Engineer: The target is the tail assembly chaperone E/41/14-like protein from Enterobacterales.

Target sequence: MSEQNENIVILEEPIKRGDTLITQIEIIKPNAGHLRGIGLAALANADVDALTVILPRITVPNLTTQDCKSLHLPDLIAMAGKVIGFLSPKSEQ

Starting nanobody: QVQLQESGGGLVQAGGSLRLSCAASAALSSLPITGWYRQAPGKERAAAAAAFSGGALLAADSVKGRFTISRDNAKNTVYLQMNSLKPEDTAVYYCAAYRFLGGPTTYWGQGTQVTVSS

Modelled complex:
């Protein structure tokens, strides 16, 4: 039974990478290394600077800092939700 | 449970301005992202603007420079100032709030109609 990849964001505005078009991004659960140098309170408050630092570390394919700064608003909101969700207790049915 | 109540919609001529308000039943400090979405007839709901509690205030490219989102934490109210309105801005505007404590939850208002006449 595959429930996986609820942590995928489908981009409303695909990102071009040379000849490749990135249309979706998986956001993996951060570990302590990914969180190094990042304030947890800043992430919990959806601080955009903090998001721009962590997203390159936890996205598949990896986003660059410039990619993060250029995200369209709906894509940024979706990614923020996934990141902050990992910092919260489990979603409840 | 967060309740959101929009107000301020209406009919306006092109080039005009409107200010939408969204009163929240929870402290805005507990809502990391609050925003405005809009749905034009026959189209999908799309984000127009968002306020991030870390301080960022962002607008979609289609309205950048014309729409400004702001928050008043003392009144638990989010505003959307809409200037230089165009007929294309005609839509139902929804306030949204994102709460991530205990898992991600999105709360929506009932929507307020904005109609921009030429």
């Amino acid at each position: 039974m595959s429930e996986q990849n609820e942590n995928i964001v489908i981009l409303e505005e695909p990102i071009k990478r040379g000849d490749t078009l990135i249309t979706q991004i998986e956001i993996i659960k951060p570990n302590a290394g990914h969180l190094r140098g990042i304030g947890l309170a800043a992430l919990a408050n959806a601080d955009v600077d903090a998001l721009t630092v962590i997203l390159p570390r936890i996205t598949v394919p990896n986003l660059t800092t410039q990619d993060c700064k250029s995200l369209h608003l709906p894509d940024l909101i979706a990614m923020a939700g996934k990141v902050i969700g990992f910092l919260s207790p489990k979603s409840e049915q | 449970q967060v309740q959101l109540q929009e107000s301020g919609g209406g009919l306006v001529q092109a080039g005009g301005s409107l200010r939408l308000s969204c009163a929240a039943s929870a402290a805005l400090s507990s809502l990391p992202i609050t925003g405005w979405y809009r749905q034009a007839p026959g189209k999908e709901r799309a984000a127009a603007a968002a306020a991030f509690s870390g301080g960022a205030l962002l607008a979609a490219d289609s309205v950048k420079g014309r729409f400004t989102i702001s928050r008043d934490n003392a009144k638990n109210t989010v505003y959307l100032q809409m200037n230089s309105l165009k007929p294309e801005d005609t839509a139902v505007y929804y306030c949204a709030a994102y709460r991530f404590l205990g898992g991600p939850t999105t709360y929506w208002g009932q929507g307020t109609q904005v109609t921009v006449s030429s």

Analyst: All structures and outcomes discussed here are computed predictions, and none is a measurement.

Engineer: The first trial swaps Ala56 to Phe in the binder's CDR2, numbering sequentially along the chain. What happens?

Analyst: Predicted binding is weaker, so the starting design remains the running best. Alanine rests against the target's Val48, while the Phe variant cannot be placed reliably. The ring may be too large for that spot.

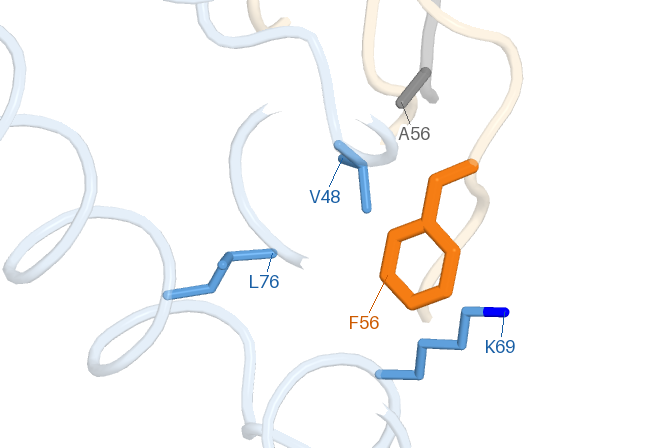
Ala56 to Phe, with the old side chain gray, the new one orange, and target Val48, Lys69 and Leu76 blue. In every panel, a dashed line is a polar contact in that particular model; the text counts only contacts that most of the models share.

Engineer: What about Pro104 to Thr in CDR3?

Analyst: That swap is predicted to be helpful and is carried forward. Proline has no consistent target contact, threonine only grazes target Gly81, and binder Pro32 loses its packing against target Asn45. These contacts don't explain the gain.

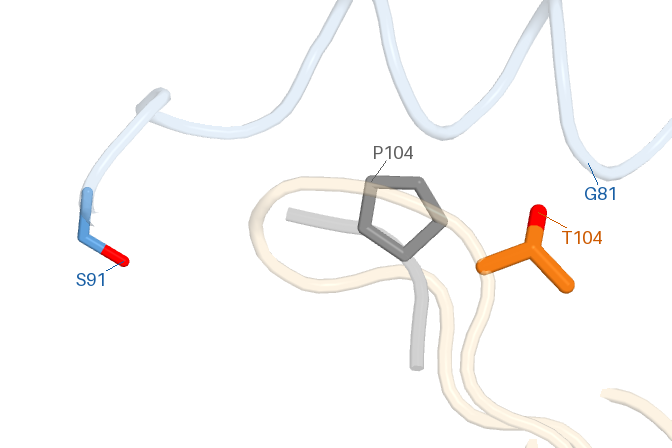
Pro104 to Thr, with target Gly81 and Ser91.

Engineer: And Phe52 to Thr in CDR2?

Analyst: It is predicted to bind far more weakly than the running best. The ring lies against target Ala46, Val48 and Leu76, and with threonine no dependable binding arrangement emerges. A small, partly polar residue probably cannot cover that hydrophobic patch.

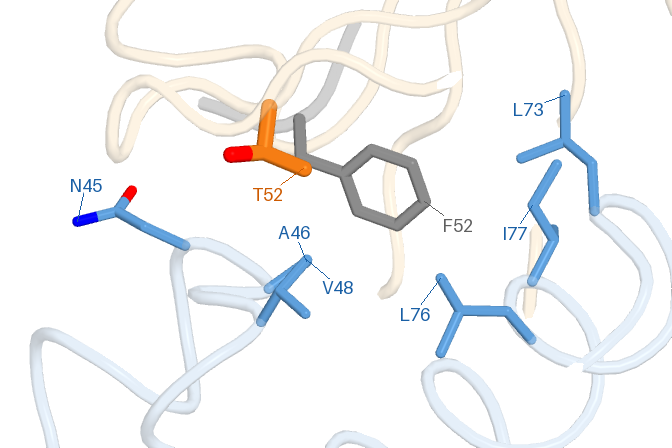
Phe52 to Thr, with target Ala46, Val48, Leu73 and Leu76.

Engineer: How does Gly103 to Pro fare in CDR3?

Analyst: It is predicted to be harmful, so glycine stays. Neither residue touches the target steadily, which leaves no direct explanation. Proline might restrict a backbone shape the loop needs.

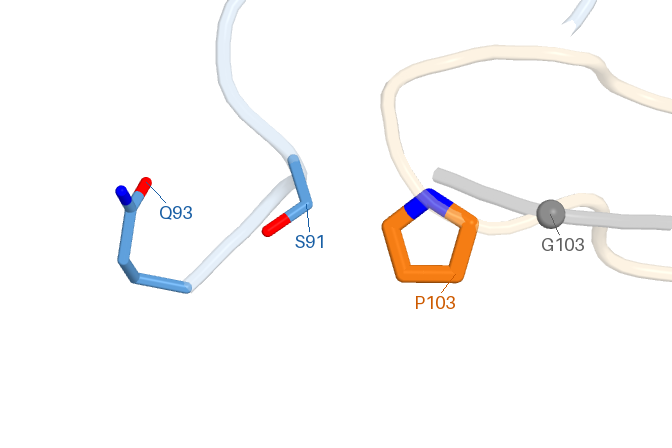
Gly103 to Pro, with target Ser91 and Gln93.

Engineer: What does Gly54 to Met do in CDR2?

Analyst: Predicted binding is much weaker. The glycine backbone hydrogen-bonds to the backbone of target Asn45, whereas the Met variant's position on the target is uncertain. Adding a side chain may crowd this close approach or distort the turn.

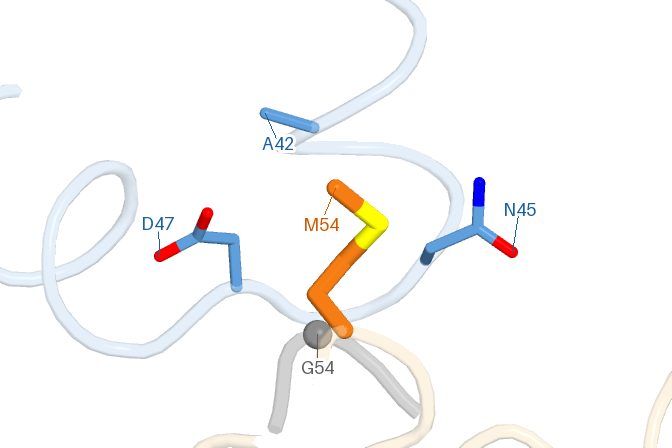
Gly54 to Met, with target Ala42, Asn45 and Asp47.

Engineer: In CDR1, what comes of Ile33 to Lys?

Analyst: The swap is predicted to be very harmful. Isoleucine nestles against target Ala46 and Ile77, and lysine leaves no trustworthy model of the complex. Burying a charge among those nonpolar side chains is likely costly.

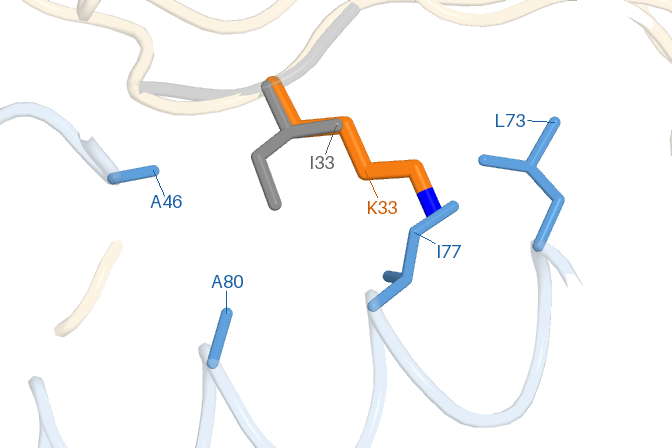
Ile33 to Lys, laid onto the earlier design's pose, with target Ala46, Leu73, Ile77 and Ala80.

Engineer: Back in CDR3, how about Thr104 to Val?

Analyst: This variant is predicted to bind more weakly, so threonine stays. Valine packs against target Gly81, which threonine only brushes. Binder Pro32 also regains target Asn45, and binder Gly102 forms a backbone hydrogen bond with target Pro89. The added contacts don't account for the result. Since threonine outperforms both proline and the similarly shaped valine, its hydroxyl may suit a partly exposed position.

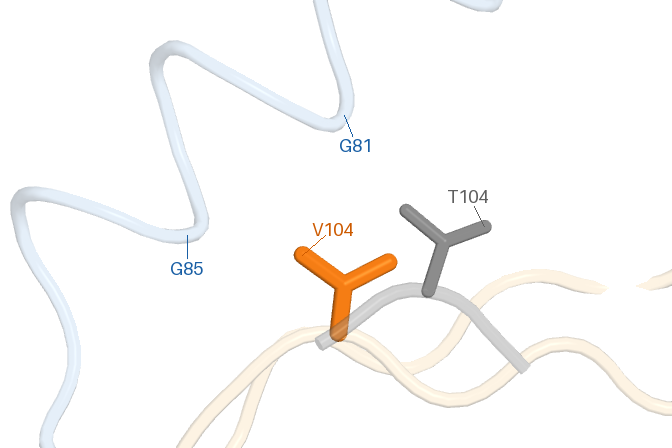
Thr104 to Val, with target Gly81 and Gly85.

Engineer: What is the outcome for Ile33 to Ser in CDR1?

Analyst: Much weaker predicted binding. Isoleucine's packing on target Ala46 and Ile77 gives way to an unresolved interface. Serine is uncharged, so losing hydrophobic bulk could explain both this result and the lysine one.

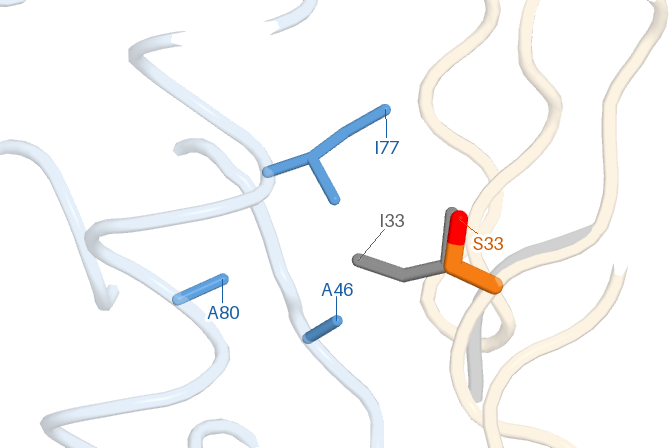
Ile33 to Ser, laid onto the earlier design's pose, with target Ala46, Ile77 and Ala80.

Engineer: And Phe52 to Leu in CDR2?

Analyst: It is predicted to be very harmful. Phenylalanine spans target Ala46, Val48 and Leu76, but leucine, like threonine, yields no reliable placement. Hydrophobicity alone seems insufficient, and the ring's broad, flat shape may matter.

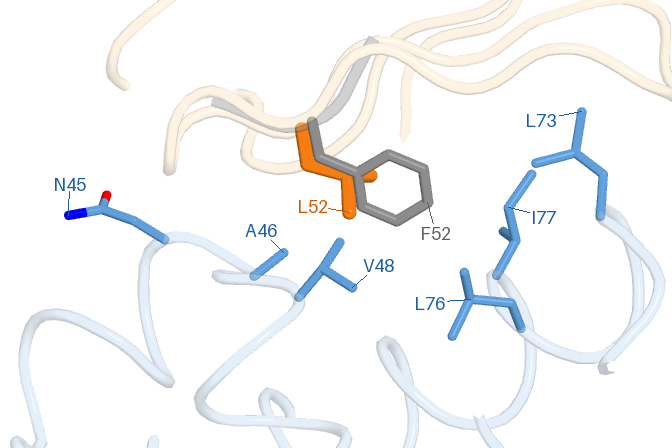
Phe52 to Leu, with target Ala46, Val48, Leu73 and Leu76.

Engineer: What happens with Tyr98 to Leu in CDR3?

Analyst: The variant is predicted to bind more tightly and becomes the running best, keeping Thr104. Tyrosine packs against target Ile77, which leucine only skims, and the binder's framework Ala47 loses contact with target Pro74. Reduced contact doesn't explain the gain, though a smaller side chain might let neighboring residues settle more comfortably.

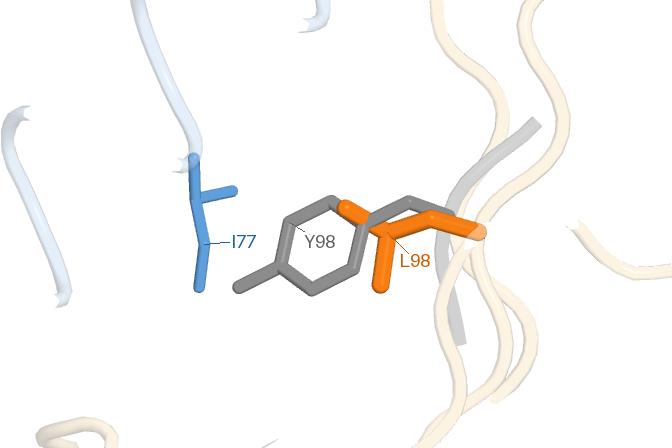
Tyr98 to Leu, with target Ile77.

Engineer: How does Ala50 to Phe do in CDR2?

Analyst: Predicted binding is far weaker. Alanine's methyl group sits against target Leu73, and with phenylalanine the model cannot settle on a fit. There is probably too little room for a ring.

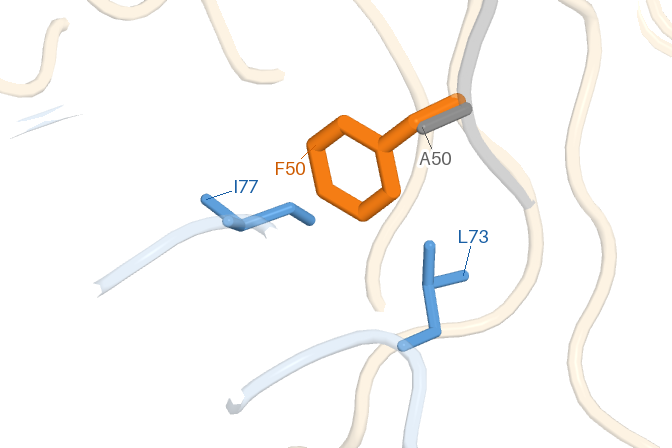
Ala50 to Phe, with target Leu73 and Ile77.

Engineer: And Ala59 to Ile, further along CDR2?

Analyst: That is predicted to be very harmful as well. Alanine makes only glancing contact with target Leu73, yet the Ile variant has no clear docking position. So light a contact doesn't explain the size of the loss; the branched side chain might disturb the binder's own structure.

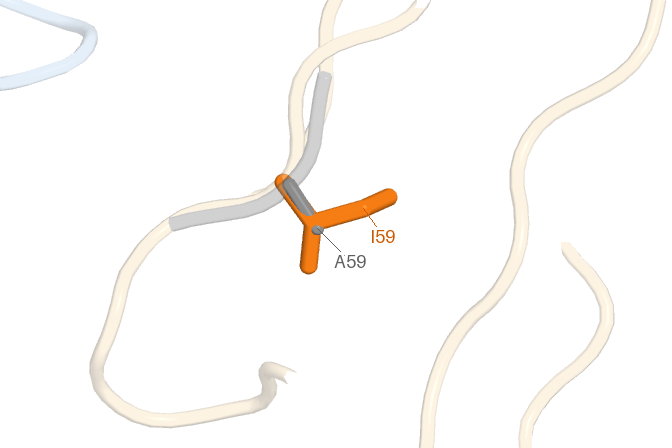
Ala59 to Ile, with no target residue close enough to be drawn.

Engineer: What about Ile33 to Thr in CDR1?

Analyst: It is predicted to bind much more weakly, with no credible arrangement replacing isoleucine's fit against target Ala46 and Ile77. Threonine keeps the branching but is smaller and more polar. Together with lysine and serine, it points to a need for a substantial nonpolar side chain.

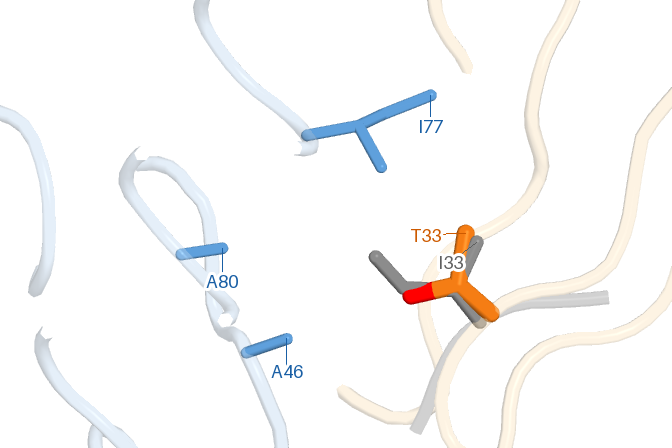
Ile33 to Thr, with target Ala46, Ile77 and Ala80.

Engineer: How does the trial of Leu58 to Trp in CDR2 turn out?

Analyst: Predicted binding is far weaker. Leucine meets the target's Leu73, while the Trp complex is too uncertain to read contacts from. Both residues are hydrophobic, so tryptophan's size or shape is the likelier problem.

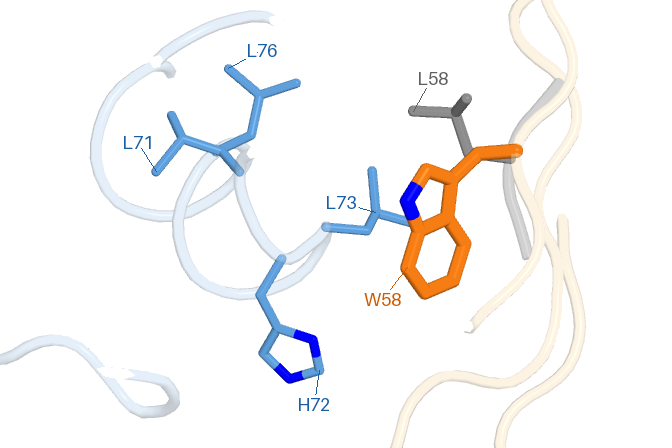
Leu58 to Trp, with target Leu71, His72, Leu73 and Leu76.

Engineer: What does Ser53 to Gly do in CDR2?

Analyst: Predicted binding is stronger, and the swap joins Leu98 and Thr104 in the running best. Serine leans against target Asn45, whereas glycine hydrogen-bonds to it, backbone to backbone. Binder Gly54 gives up its own such bond to that residue, and binder Phe52 gains packing against target Ile77. Glycine's flexibility may let the loop shift and seat the ring better.

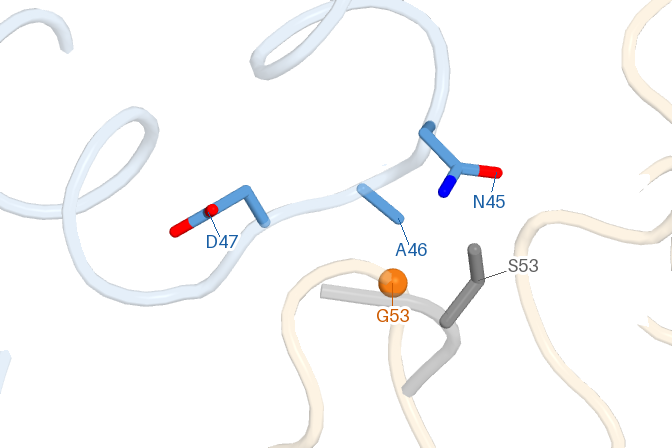
Ser53 to Gly, with target Asn45, Ala46 and Asp47.

Engineer: And Leu58 to Gln in CDR2?

Analyst: It is predicted to be harmful, though less so than tryptophan. Glutamine packs against target Leu76 in place of leucine's contact with target Leu73. A polar amide probably suits this greasy surface less well, so leucine appears to offer both the size and the chemistry needed.

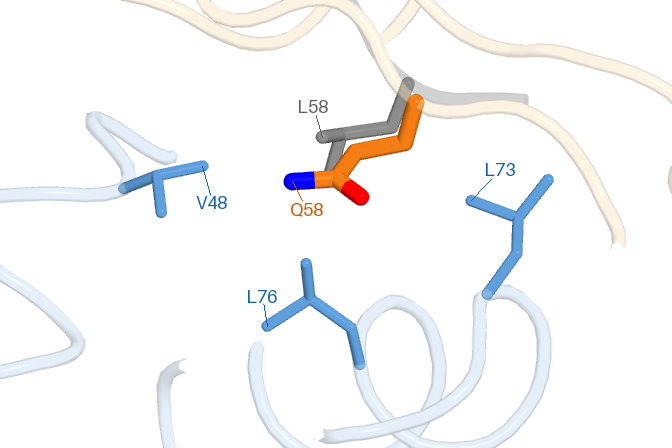
Leu58 to Gln, with target Val48, Leu73 and Leu76.

Engineer: What comes of Ala56 to Leu in CDR2?

Analyst: The variant is predicted to bind far more weakly, so alanine stays. It tucks against target Val48, while leucine leaves the binder's placement in doubt. As with phenylalanine, limited room is a plausible cause, although size alone doesn't explain why leucine costs more.

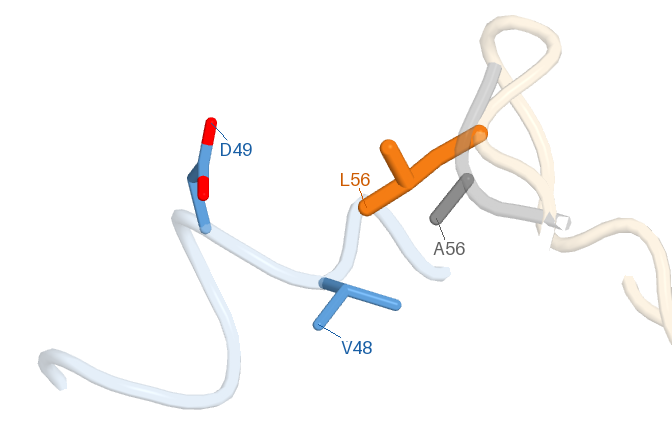
Ala56 to Leu, with target Val48 and Asp49.

Engineer: Which design is best overall?

Analyst: The one combining Ser53 to Gly, Tyr98 to Leu and Pro104 to Thr. Its predicted binding is much stronger than the starting design's, with moderate confidence in the modelled interface.

Final sequence: QVQLQESGGGLVQAGGSLRLSCAASAALSSLPITGWYRQAPGKERAAAAAAFGGGALLAADSVKGRFTISRDNAKNTVYLQMNSLKPEDTAVYYCAALRFLGGTTTYWGQGTQVTVSS

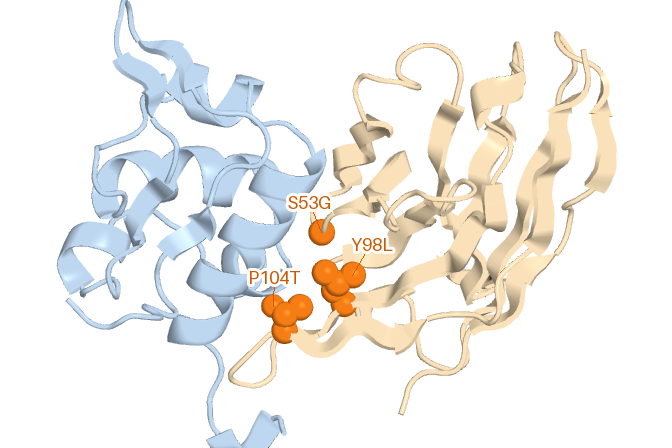
The whole final complex, with the target pale blue, the binder pale orange, and side chains that differ from the start as orange spheres.

Engineer: So what does this target want from a binder?

Analyst: The predictions favor closely fitted hydrophobic side chains against its helices. Binder position 52 favors phenylalanine's ring over target Val48, Leu73, Leu76 and Ile77. Position 33 favors isoleucine against target Ala46 and Ile77, and position 58 favors leucine against target Leu73. Around them, small residues do best: alanine at binder positions 50, 56 and 59, and glycine at 53 and 54, where the loop meets the backbone of target Asn45. In CDR3, Leu98, Gly103 and Thr104 are preferred despite little direct contact.

The final model also has binder Phe100 against target Gly81 and Ile84, binder Pro32 against target Asn45, binder Ala47 against target Leu73, and binder Asp61 hydrogen-bonded to target His72, but no trial tests those positions.

The predictions argue against shrinking the main hydrophobic residues or making them polar, adding bulk at the small positions or at 58, and assuming that more contacts make a better design.